Substitutions in a minibinder against a DUF559 protein

The target is a DUF559 domain-containing protein from Micrococcales.

Target sequence: MSVPDALARMLSCRGPVDAIVAIDSALAGRLVTVEEIAARVRGPRQVGARLALRQADARSQSPIETVARLALMQAGLRVEPGVRIAGVGWVDLVVEGRVVVELDGFAYHSGRAEYREDRRRDRELVRQGYLVLRFTYEDVMRSPSMVVRAVQAVLTAQG

Starting binder sequence: GVIEFEVLGRHVRAEYDPEDIAETLYQAIADALEDVDDVDDDEAFDEIVEAVDRAMEMIRRAQ

The predicted pose of the binder on its target:
Amino acid sequence: MSVPDALARMLSCRGPVDAIVAIDSALAGRLVTVEEIAARVRGPRQVGARLALRQADARSQSPIETVARLALMQAGLRVEPGVRIAGVGWVDLVVEGRVVVELDGFAYHSGRAEYREDRRRDRELVRQGYLVLRFTYEDVMRSPSMVVRAVQAVLTAQG
Amino acid sequence: GVIEFEVLGRHVRAEYDPEDIAETLYQAIADALEDVDDVDDDEAFDEIVEAVDRAMEMIRRAQ
């Protein structure tokens, strides 16, 4: 079974989140194109899979980013992954152009310098007018709905 | 919540939770279009995408 065949089958047979996690990774690795997958999700029974494929985005660099991005998109929020912000660097997600969502990966970083850099980046984001929320791997993977509610709450508070 | 609309001449009705809107819409559309032969035509699929975008916007405004 080819990579495009396997990914298309996942879209059709499994929850769309798991499929899009795999697809984002494969797109980022240049193992497939969206067109190759789309060719394999045709017909009336595959309309849902073909629509879900539109949510794939190679800019999500890890499963945690894809899961968070999809949960936010499923709630109707506008989400931009992999955004570069001057003075800060690359952030994981920007929601509604106003909320930066940073996602801690599964692996622990032990360096003191990494911790200090994260705090510097957070302060700069706030200085530039962003709201900043940070979620752990467990937060995202065990309760994507909590991530959505937290983001919605800060967006509502700002009006 | 509940949303109803038409796409490709078929009626779509979806009961959705605010945190699971897109997948609910996709399944409801797929169900409504299960006997439509030409859903893969580019123009037909563009209409499906446009209907999804409109439905998402309507739901967003209602929330």

Every structure and binding outcome here is a prediction from modeled complexes, not a measurement.

Step 1. With A30V/I48M in the starting binder, predicted affinity decreases sharply. Binder A30, in the first helix, grazes target P44, V47 and G48, while I48, in the second, rests against target L51. The variant has no reliable placement, so crowding is only a guess. The starting design remains the running best.

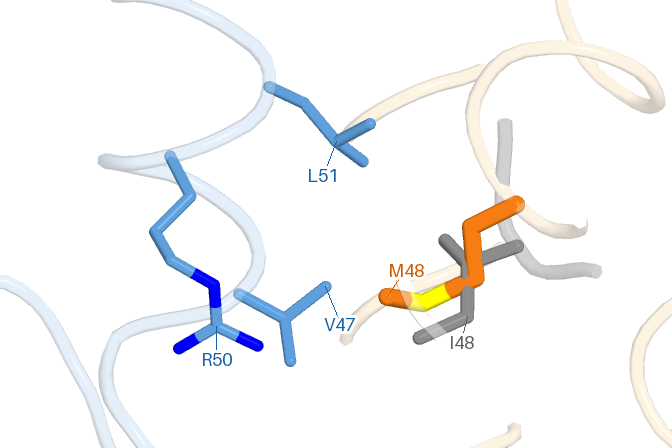
I48M with target V47, R50 and L51, showing the old side chain in gray, the new in orange and target residues in blue. The close-ups each come from a single predicted structure, whose polar contacts are dashed; the discussion ignores those that don't recur across predictions.

Step 2. M56S/R60Y comes out behind in the prediction. Both original side chains, in the second helix, lie against target G76. The short S56 makes no lasting contact, and Y60 meets target A75. Despite new hydrogen bonds elsewhere, the binder loses E19's salt bridge to target R149 and I21's backbone hydrogen bond to target Q74, which may explain the decline.

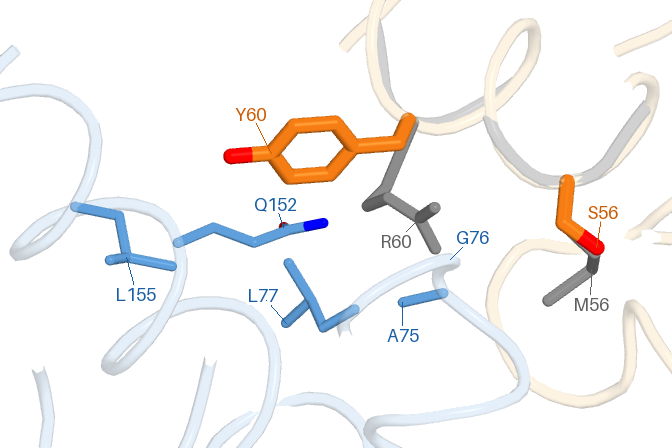
M56S/R60Y near target A75, G76 and L77, with the old binder overlaid on the new pose.

Step 3. For V39Y/R60K, predicted binding is reduced. Binder loop residue V39 nestles against target G43, P44 and V47, a fit the bulkier tyrosine does not keep. K60 trades target G76 for a salt bridge with target E96. Binder D42 gains salt bridges to target R42 and R50, but binder D40 loses its own to R50. The new charge pairs apparently do not compensate.

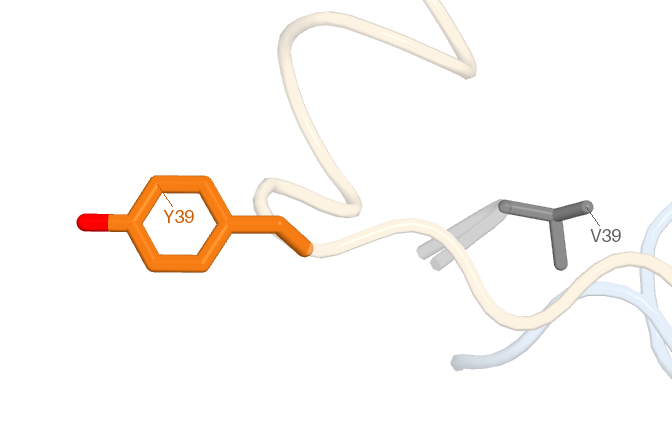
V39Y, with the old binder overlaid on the new pose and no target residue near enough to draw.

Step 4. Predicted affinity decreases with A22S/F45H. Binder position 22, in the first helix, still touches target Q74 but loses its backbone hydrogen bond there. In the second helix, F45 spans target R50, L51 and R54, whereas the smaller, more polar histidine reaches only R50. Poorer nonpolar coverage may contribute, along with the loss of binder D40's salt bridge to target R50.

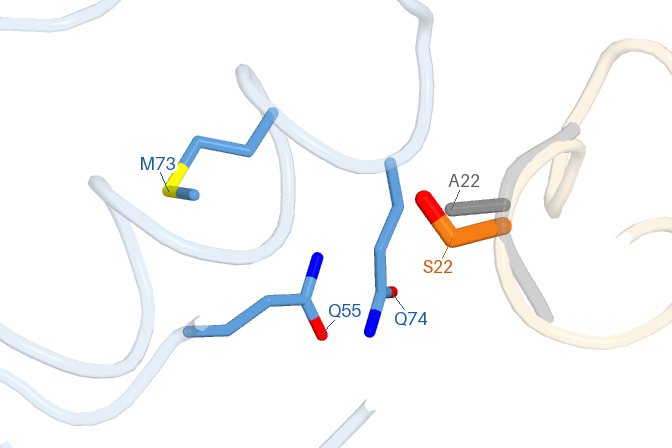
A22S beside target Q55, M73 and Q74.

Step 5. D20A/R60S falls far behind in the prediction. Binder loop residue D20 only brushes target Q74, and R60 lies against target G76. Both side chains become shorter and uncharged, but with no dependable model of the complex, neither can be singled out.

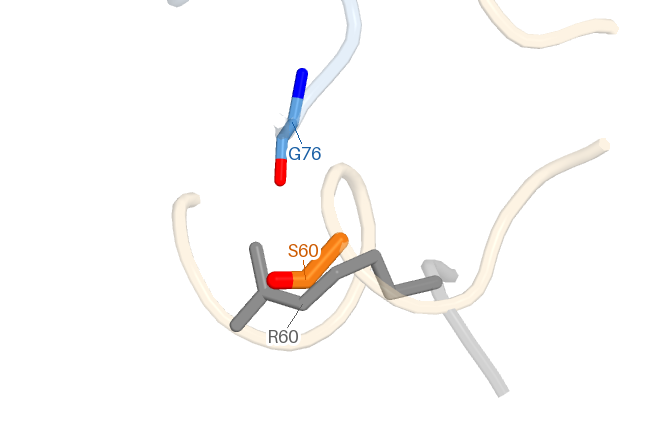
R60S near target G76, with the variant overlaid on the earlier design's pose.

Step 6. With D20N/L33E, predicted binding is greatly reduced, and the binder finds no convincing position. Binder D20 and L33 make only glancing contact with target Q74 and P44, respectively, which does not explain so large a change. A charge replacing leucine late in the first helix might disturb the binder's own fold.

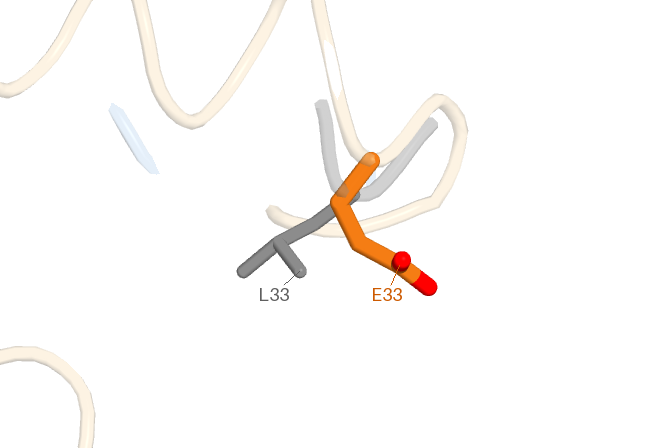
L33E, with the variant overlaid on the earlier design's pose and no target residue within drawing range.

Step 7. L33Y/E34D brings a large decrease in predicted affinity. Both binder residues skim target P44, where the first helix gives way to a loop. The variant's placement is uncertain, and those faint original contacts leave the result unexplained.

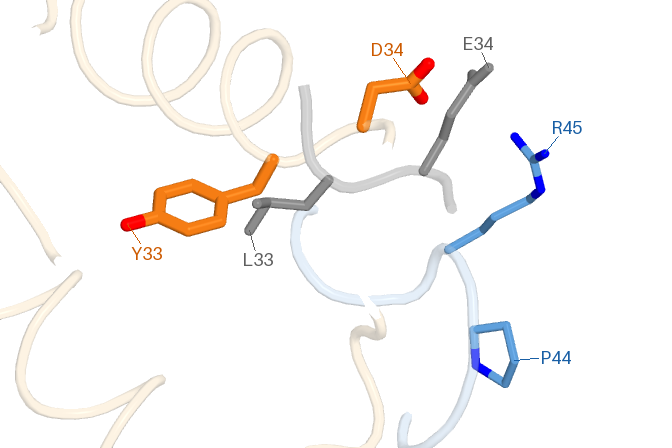
L33Y/E34D near target P44 and R45.

Step 8. Predicted binding is strongly reduced by E34N/F45A, with no trustworthy pose. Binder E34 has little contact with target P44, but alanine at 45 removes the ring that covers target R50, L51 and R54. That loss is a plausible cause, consistent with step 4, though neither step isolates it.

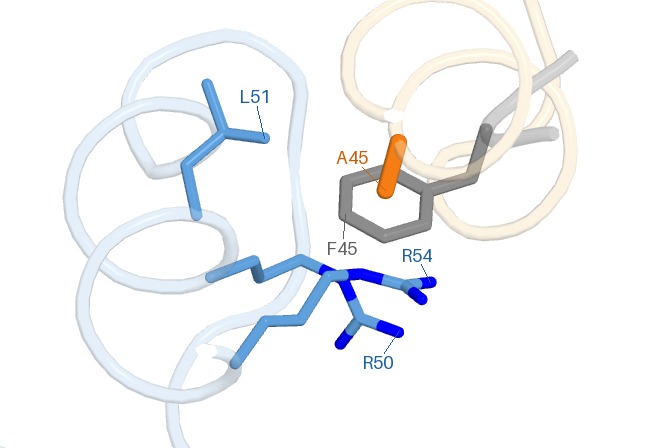
F45A facing target R50, L51 and R54.

Step 9. E19L/Y26R comes out behind the running best in the prediction. Binder loop position 19 exchanges its salt bridge with target R149 for nonpolar contact with target V148. In the first helix, R26 keeps the tyrosine's contacts with target L51 and A52 and hydrogen-bonds to target Q55. The lost charge pair may matter, as may adding positive charge to a binder facing many arginines.

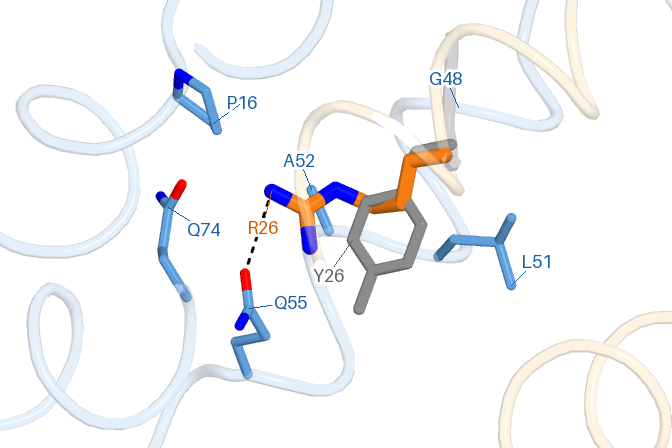
Y26R among target residues including L51, A52 and Q55.

Step 10. Predicted affinity decreases for L33I/E34Y. Binder I33 settles against target V47, where leucine only skimmed P44, and Y34 stays as marginal to P44 as the glutamate was. Farther off, binder R60 loses contact with target G76. A new hydrophobic contact need not improve the whole design.

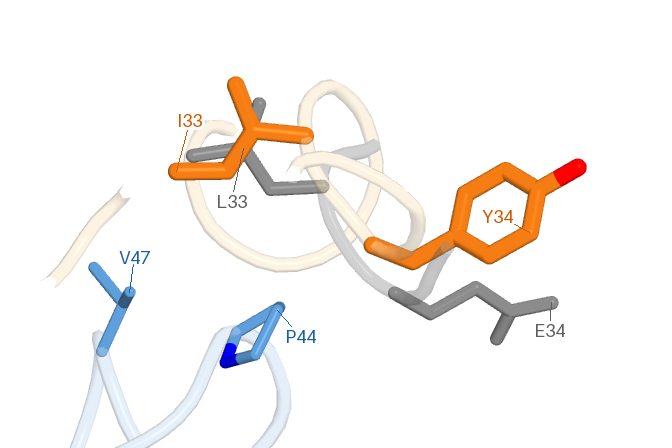
L33I/E34Y beside target P44 and V47.

Step 11. With Y26E/D42E, predicted affinity decreases steeply. Binder E26 keeps target L51 and hydrogen-bonds to Q55, but gives up the ring's packing on A52 and Q55. Binder position 42, in the second helix, has no stable target contact in either form, and R60 gains a salt bridge to target E96. These changes do not account for the size of the drop.

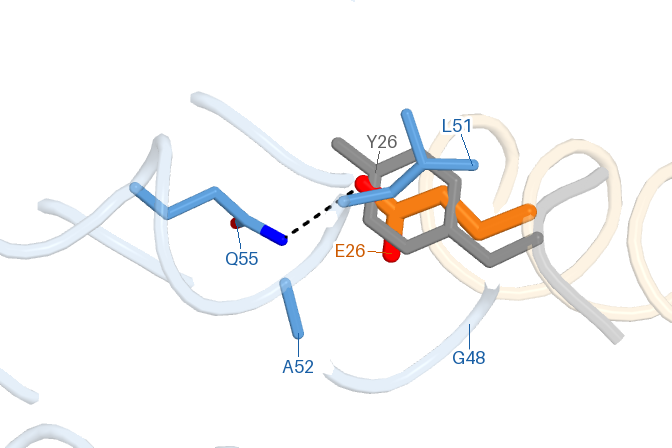
Y26E with target G48, L51, A52 and Q55.

Step 12. A30T/V36I ends far behind in the prediction, without a reliable pose. Originally, binder A30 lightly touches target P44, V47 and G48, and loop residue V36 grazes P44. Threonine, like valine in step 1, branches at the beta carbon, which can strain a helix or crowd a close surface. That is a possible shared cause, though each comes with another substitution.

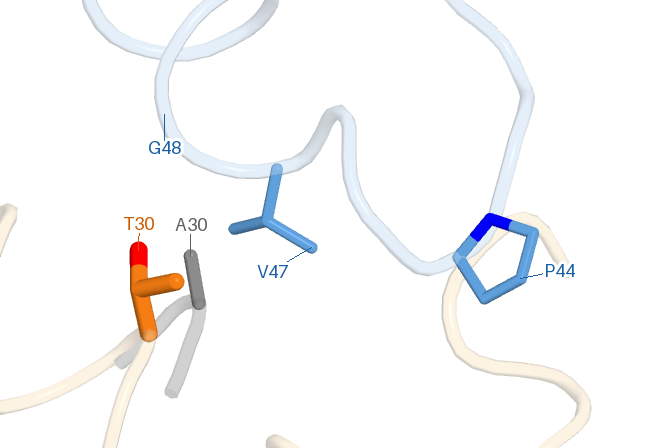
A30T near target P44, V47 and G48.

Step 13. Predicted binding is essentially unchanged by P18L/E23L. Binder loop position 18 remains at the fringe of target Q74 and A75. In the first helix, L23 keeps contact with target P16 and packs against Q74, replacing a backbone hydrogen bond to it, perhaps an even trade. The starting design stays the running best.

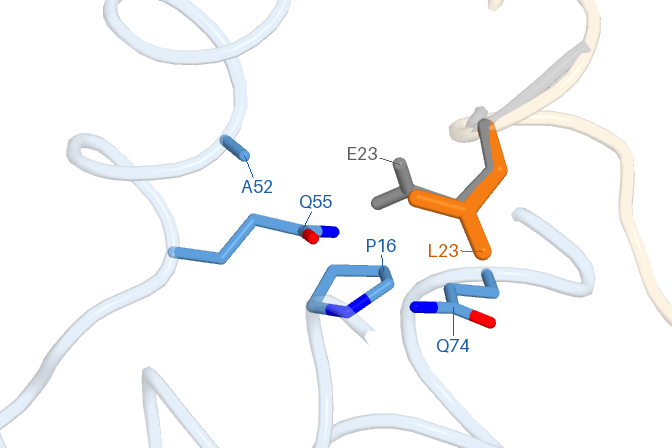
E23L among target P16, A52, Q55 and Q74.

Step 14. With F45W/Q63R, predicted affinity increases. Binder W45 lies on target R50 and L51, though no longer on R54; its broad ring should suit both leucine and the flat end of arginine. At the binder's C-terminus, glutamine hardly reaches target A75, while the longer R63 hydrogen-bonds to its backbone. Binder A30 also closes onto target V47, and D40 loses a backbone hydrogen bond to target R42. Either substitution could supply the gain, and both enter the new running best.

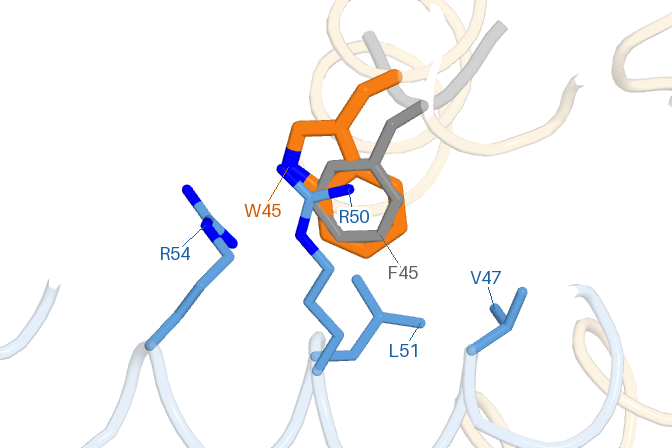
F45W against target V47, R50, L51 and R54.

Step 15. I21L/R63E reduces predicted binding relative to the new running best. Binder I21, in the first helix, packs on target A75 and shares a backbone hydrogen bond with Q74; leucine merely brushes Q74. E63 cannot donate arginine's hydrogen bond and disengages. Binder E57 and R60 also lose target R78, suggesting that this whole edge loosens. Neither substitution is kept.

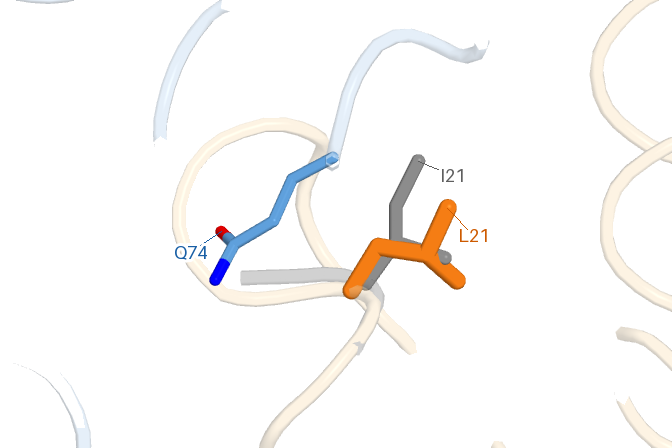
I21L near target Q74, with the old binder overlaid on the new pose.

Step 16. Y26D/A30E improves predicted binding. Binder D26 retains only target L51 of the tyrosine's partners, and binder V52 loses L51. However, E30 extends beyond alanine's contact with target V47 to pack on R45 and G48 as well, and hydrogen-bonds to the G48 backbone. This unbranched side chain may fit where valine and threonine do not, and added negative charge may suit the nearby arginines. Step 11 shows that an acid at 26 is no guarantee, and neither substitution is tested alone. The pair joins the running best.

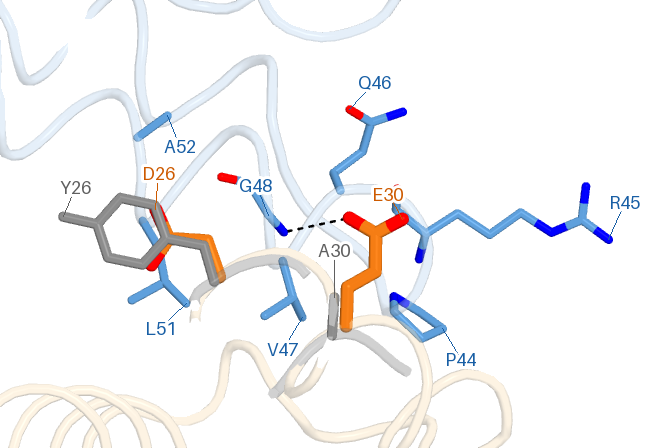
Y26D/A30E along the target stretch from P44 to A52.

The best design overall carries Y26D/A30E/F45W/Q63R. It comes out far ahead of the start in the prediction, with a confidently modeled interface.

Final binder sequence: GVIEFEVLGRHVRAEYDPEDIAETLDQAIEDALEDVDDVDDDEAWDEIVEAVDRAMEMIRRAR

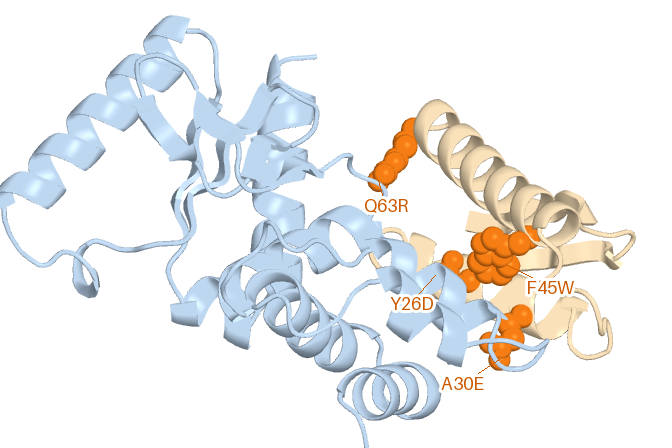
The final complex, with the target pale blue, the binder pale orange and side chains differing from the start as orange spheres.

The predictions favor a binder that covers target L51 with nonpolar side chains: I29, I48 and a large aromatic at 45, best seen as tryptophan. Compact binder V39 fits target P44 and V47, with E30 nearby and D26 alongside L51. Acidic residues meet the target's arginines, with binder E19 pairing with R149, D40 with R50, D53 with R54 and E57 with R78. Along target Q74 to G76, the favored design has backbone hydrogen bonds from binder I21, A22 and E23, packing from M56, and arginines at 60 and 63 that reach the target backbone.

Since all substitutions come in pairs, the cautions are provisional. The predictions argue against beta-branching at binder position 30, small or polar residues at 45, bulk at 39, and combining leucine at 21 with an acid at 63. They also favor leaving binder E19, D20, L33, E34 and R60 in place, even where direct contact with the target is slight.